Nanobody variants against phosphoribosylglycinamide formyltransferase 1

How can a binder cover a surface where hydrophobic side chains, charged groups and open backbone lie side by side? Burying hydrocarbon generally helps, but each polar group stripped of water needs a new partner. This is the problem posed by a site on phosphoribosylglycinamide formyltransferase 1 from Chloroflexota, and the binder facing it is a nanobody (VHH).

Target sequence: MTLELGWLTAGRGPGSRGMFEGVLAAIDDGSLDARISFVFMHRERGEGEASDAFMDLASSRGIPVESLSSSRFREEHGGDFATHRAEYDARVLERLRPHAADLCVLAGYLLIMSPALTHAYRFVNLHPALPDGPVGLWQEVIWELIEAGARESGATVLLVTDELDKGPRIAYARFPIVGPPFDALRARGDALRAQGEAQPLFAAVREAGLRREPLLLTETLKALARGGVAVRDERVVDASGAPIEPRDLTAAVEAALG

Starting nanobody: QVQLQESGGGLVQPGSSLRLSCAASGFTFEDSHMAWVRQAPGKGPEWVSSIQRNGIFIWYATSVKGRFSISRDNPSKTLYLQMNSLRPEDSAVYYCARYPVNPPPTEFDYRGQGTQVTVSS

All structures and outcomes here are computed predictions, and no binding has been measured. Residues are numbered sequentially along each chain, not by an antibody scheme. Each variant is made from, and compared with, the best design so far, called the reference. At first this is the starting nanobody.

1. Binder Gln52, in CDR2, hydrogen-bonds to the backbone of target Asp102, while binder Asn102, in CDR3, rests against target Ala120 and Tyr121. Is Q52K with N102W favourable or unfavourable for binding? Strongly unfavourable, the prediction says, so the reference stands. The variant has no reliable docked arrangement from which to read contacts. Lysine may fail to replace the amide's hydrogen bond, or tryptophan may be too bulky, but the effects cannot be separated.

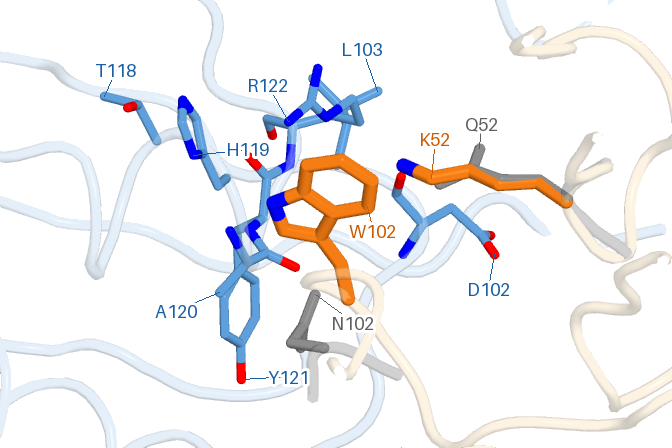
N102W and Q52K are overlaid on the reference pose near target Asp102, Ala120 and Tyr121, with old side chains gray, new ones orange and target residues blue. Each close-up shows one of several predicted models, with close polar atoms joined by dashes; the discussion ignores those that don't recur across predictions.

2. In CDR3, Val101 lies against target Ala100, and Pro103 only grazes target Arg97. Tighter or looser binding after V101L and P103R? Tighter, as modelled, and this variant becomes the reference. Leu101 keeps the Ala100 contact, and binder Asn102 gains a hydrogen bond to the backbone of Arg97. Arg103 sits near that same target arginine, a pairing of like charges that does not explain the gain. Leucine may fit better, or losing proline may let the loop settle differently, though neither substitution is tested alone.

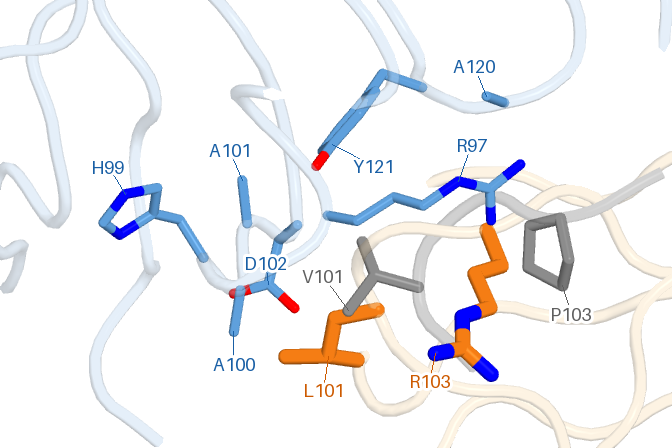
V101L and P103R are shown with target Arg97, His99 and Ala100.

3. Phe57 of CDR2 nestles among target Leu103, Arg122, Leu159 and Val231. Briefly, what does F57Y do to binding? It severely impairs predicted binding, and phenylalanine stays. The nanobody can no longer be placed with confidence. Tyrosine adds only a hydroxyl, which suggests that this largely hydrophobic pocket lacks either the room or a hydrogen-bond partner for it.

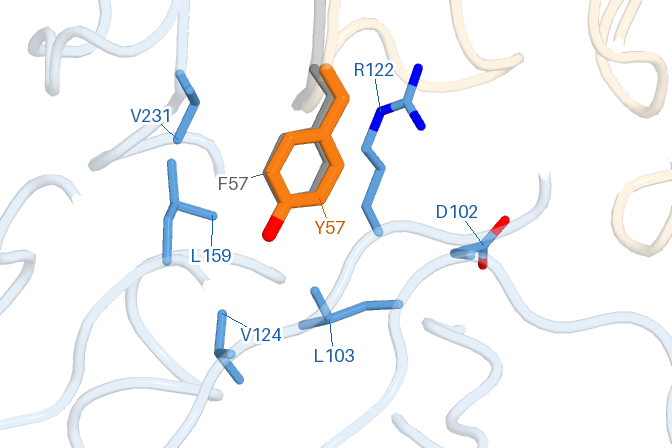
F57Y is shown among target Leu103, Arg122, Val124, Leu159 and Val231.

4. F57Q replaces the same binder ring, in the pocket lined by target Leu103, Leu159 and Val231, with a flexible amide. True or false: this variant would outperform the reference? False, it is expected to bind far worse and is set aside. No dependable complex emerges. Glutamine probably gives up the ring's broad contact while bringing a polar group into nonpolar surroundings.

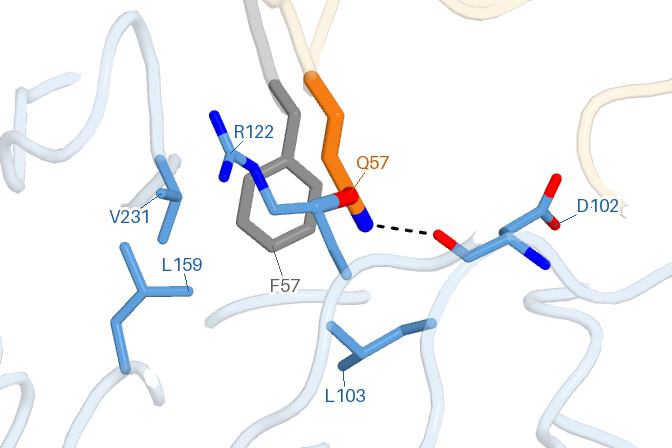
F57Q is shown with target Leu103, Arg122, Leu159 and Val231.

5. Binder Gln52 bonds to the backbone of target Asp102, and Glu107 of CDR3 forms a salt bridge with target Arg97. Is Q52R with E107D favourable or unfavourable? Very unfavourable for computed binding, so neither is kept. The binding geometry is left uncertain. Arginine may be too long for the glutamine's place, while aspartate keeps the charge but, being one methylene shorter, may not reach Arg97. Either could account for the loss.

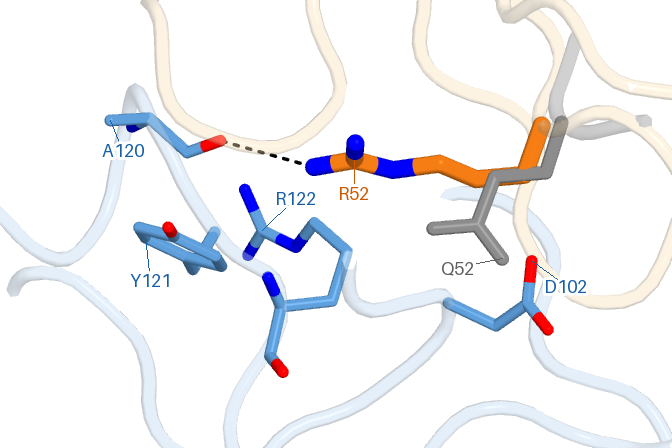
Q52R is shown near target Asp102, Ala120, Tyr121 and Arg122.

6. Q52G removes the binder side chain that bonds to the backbone of target Asp102, and R103Q removes the binder's positive charge beside target Arg97. Tighter or looser? Much looser by prediction, and the reference is unchanged. No trustworthy placement is found. Any relief of repulsion seems to be outweighed, perhaps by the lost hydrogen bond or by glycine's flexibility. Lysine, arginine and glycine at position 52 all appear in poor variants, which points to Gln52, although each comes with a second substitution.

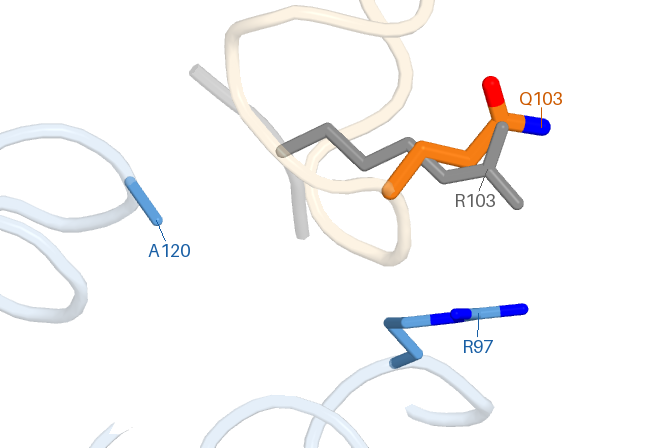
R103Q is shown with target Arg97 and Ala120.

7. F57L puts a branched aliphatic side chain where the binder's ring meets target Leu103, Arg122, Leu159 and Val231. In brief, what happens to binding? It is greatly impaired in the model, and Phe57 is retained. The variant finds no convincing position on the target. Hydrophobicity alone is apparently insufficient: taken with tyrosine and glutamine, leucine suggests that the pocket needs the size and flatness of an unsubstituted phenyl ring.

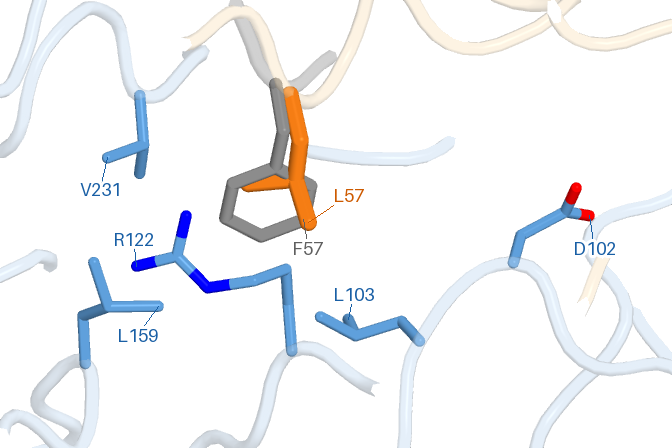
F57L is shown beside target Leu103, Arg122, Leu159 and Val231.

8. Binder Phe57 fills the pocket by target Leu159, while binder Asn102 now bonds to the backbone of target Arg97 and touches His99 and Tyr121. True or false: F57V with N102Y would bind better than the reference? False, it is predicted to fall far short and is dropped. Its contacts cannot be assigned reliably. Given the other results at position 57, the small valine could explain the loss by itself, so little can be concluded about the tyrosine.

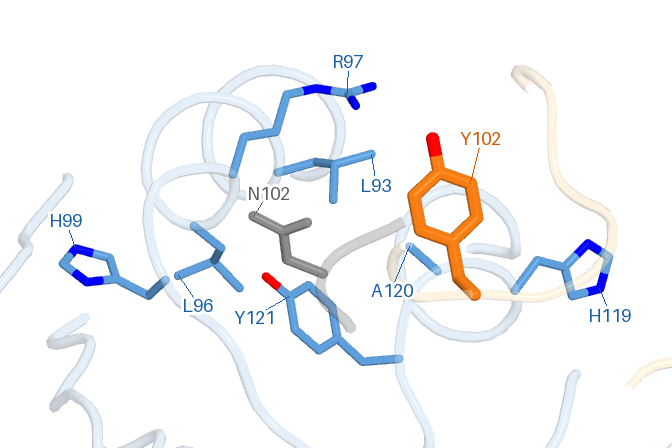
N102Y is overlaid on the reference pose near target Arg97, His99, Ala120 and Tyr121.

9. Arg53 of CDR2 leans on target Met1, hydrogen-bonds to the backbone of Thr2 and forms a salt bridge with Asp102. Binder Leu101 touches target Ala100. Is R53N with L101F favourable or unfavourable? Highly unfavourable for modelled binding, and the reference holds. The complex is too uncertain to interpret. Asparagine has neither the charge nor the reach of arginine, a plausible cause, although crowding by the new phenylalanine may also contribute.

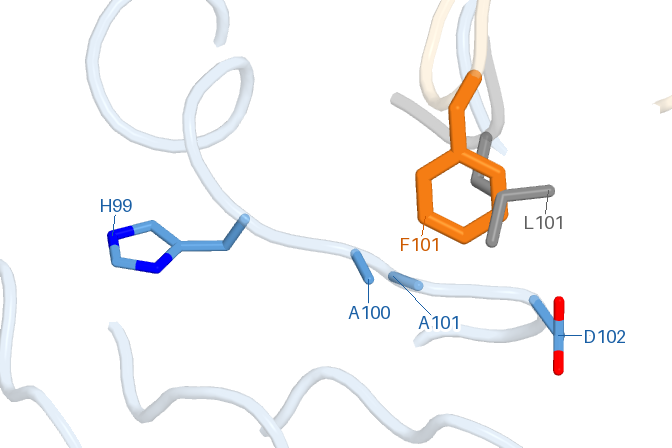
L101F is shown with target His99, Ala100, Ala101 and Asp102.

10. In CDR2, Ile56 contacts target Leu224 and Ile58 lies along target Arg232. Their main chain also pairs with the target's, Ile56 with Val231 and Ile58 with Val231 and Asp233, much as in a β-sheet. Tighter or looser after I56D and I58W? Far looser, by computation, so both isoleucines stay. No credible docking remains. β-Branched residues favour an extended backbone, so replacing them may weaken the pairing. Aspartate would also put a charge against a leucine, and tryptophan may not fit.

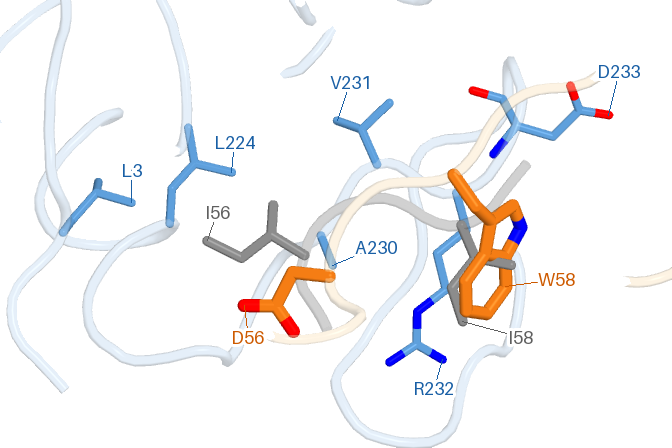
I56D and I58W are shown with target Leu224, Val231, Arg232 and Asp233.

11. Gly55 of CDR2 makes only glancing contact with target Ala230. Briefly, how does G55E affect binding? It improves predicted binding, and the variant becomes the reference. Glu55 makes a hydrogen bond through its backbone to target Arg232, which may extend the neighbouring strand contacts. A negative charge near that arginine could help too, but no salt bridge is seen.

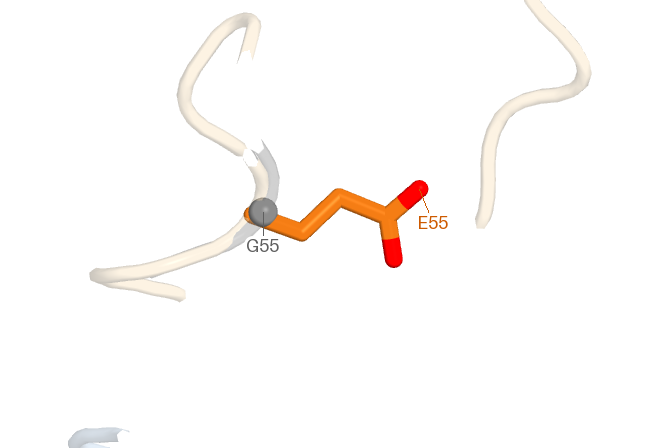
G55E is shown alone, with no target residue close enough to be drawn.

12. In CDR1, Glu30 just brushes target Met1, and Ser32 has no consistent target contact. True or false: E30S with S32Y would outperform the reference? True, it is expected to bind better, and both are carried forward. Ser30 still only brushes Met1 and Tyr32 finds no steady partner, so the contacts do not explain the gain. An indirect effect on loop shape is possible.

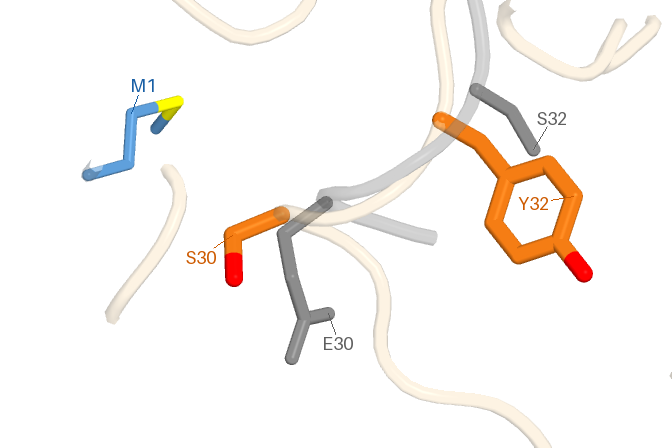
E30S and S32Y are shown with target Met1.

13. Pro104 of CDR3 rests on target Ala120. Is P104K favourable or unfavourable for binding? Neither; it looks neutral in the prediction, and proline is kept. Lys104 lies against target His119 instead, so one modest contact appears to be traded for another.

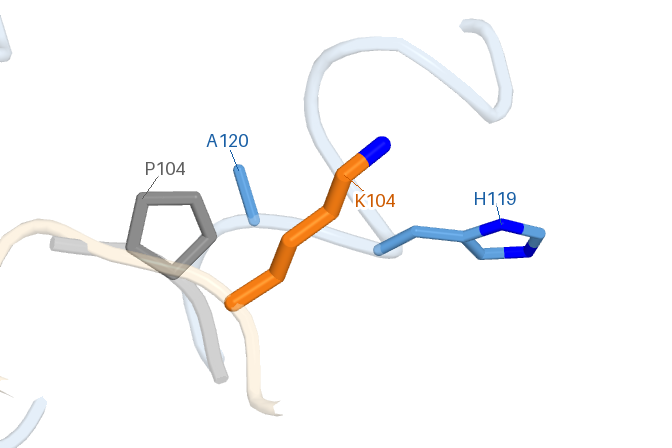
P104K is shown beside target His119 and Ala120.

14. Binder Leu101 now touches target Ala100 and Ala101, and binder Pro104 sits on target Ala120. Tighter or looser after L101N and P104A? Neither, really: modelled binding is about the same, and the reference remains. Asn101 keeps the alanine contacts and hydrogen-bonds to target Glu4 and Asp102, and binder Asn102 gains contact with target Tyr121. Ala104 only skims target His119 and Ala120. The new bonds may merely repay the cost of shedding water, or be offset by weaker packing at position 104.

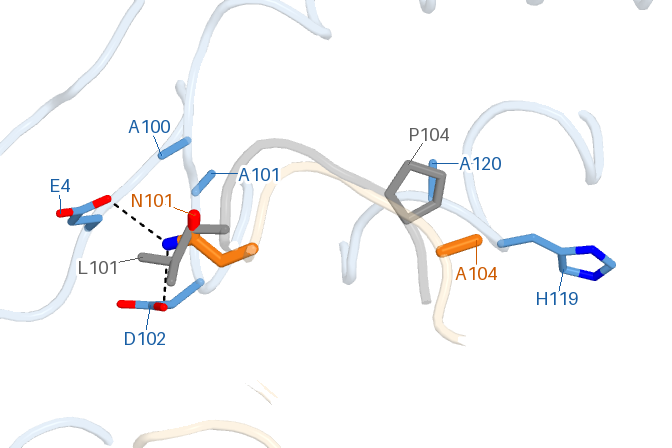
L101N and P104A are shown with target Glu4, Ala100, Ala101, Asp102, His119 and Ala120.

15. His33 of CDR1 scarcely reaches target Ala101 and Asp102, while binder Ile58 pairs with the target backbone and lies along Arg232. In short, what do H33K and I58E do to binding? They impair it greatly, as computed, and are not kept. Glu58 preserves the backbone pairing and adds a salt bridge to Arg232, Lys33 bonds to the backbone of target Ala120, and binder residues 52 to 54 gain packing against Asp102. However, binder Asn54 loses target Met1, Ile56 loses target Leu224, and Glu107 loses its salt bridge to target Arg97. The interface seems to shift at a cost greater than the local gains, and either substitution could be responsible.

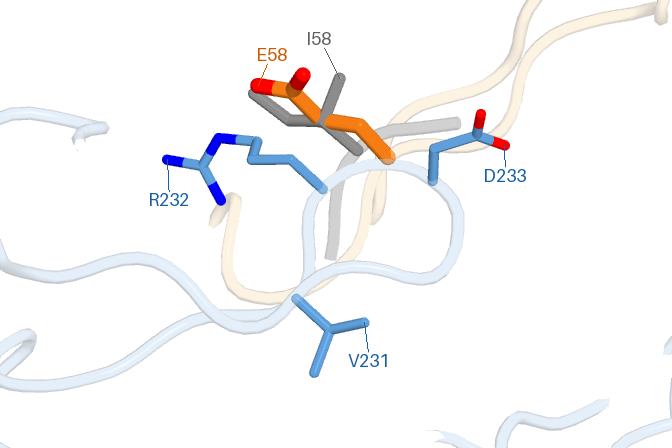
I58E is shown with target Val231, Arg232 and Asp233.

The best design of the series is variant 12, which carries E30S, S32Y, G55E, V101L and P103R. It is predicted to bind far better than the starting nanobody, and its interface is modelled with confidence.

Its sequence: QVQLQESGGGLVQPGSSLRLSCAASGFTFSDYHMAWVRQAPGKGPEWVSSIQRNEIFIWYATSVKGRFSISRDNPSKTLYLQMNSLRPEDSAVYYCARYPLNRPPTEFDYRGQGTQVTVSS

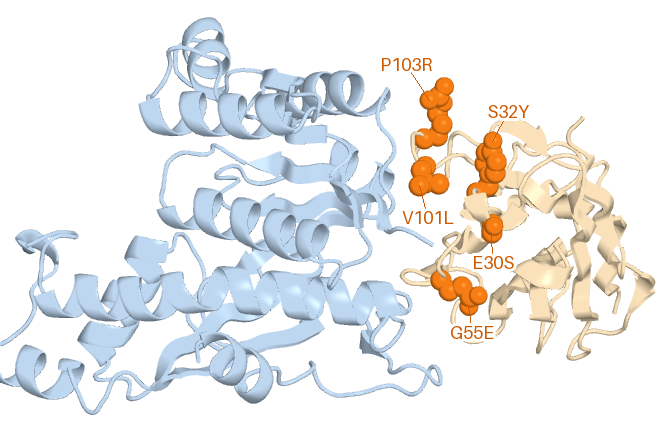
The whole final complex is shown with the target pale blue, the binder pale orange and the side chains that differ from the start as orange spheres.

The predictions favour a binder anchored by CDR2. The clearest requirement is phenylalanine at position 57, in the pocket formed by target Leu103, Arg122, Leu159 and Val231. Around it, isoleucines at 56 and 58 pair with the target's backbone, and glutamate is preferred to glycine at 55. Binder Trp59, Tyr60 and Lys65 cover target Asp233, though they are never varied. On the evidence of paired substitutions, target Asp102 is best met by a neutral amide at binder position 52 and arginine at 53.

CDR3 appears more tolerant. The predictions favour Leu101 together with Arg103, accept lysine at 104 or Asn101 with Ala104, and suggest keeping Glu107 within reach of target Arg97. In CDR1 they favour Ser30 with Tyr32, for reasons the contacts leave open. They argue against a smaller or more polar residue at 57, against disturbing the isoleucines beside it, and against adding hydrogen bonds or salt bridges at the expense of contacts elsewhere.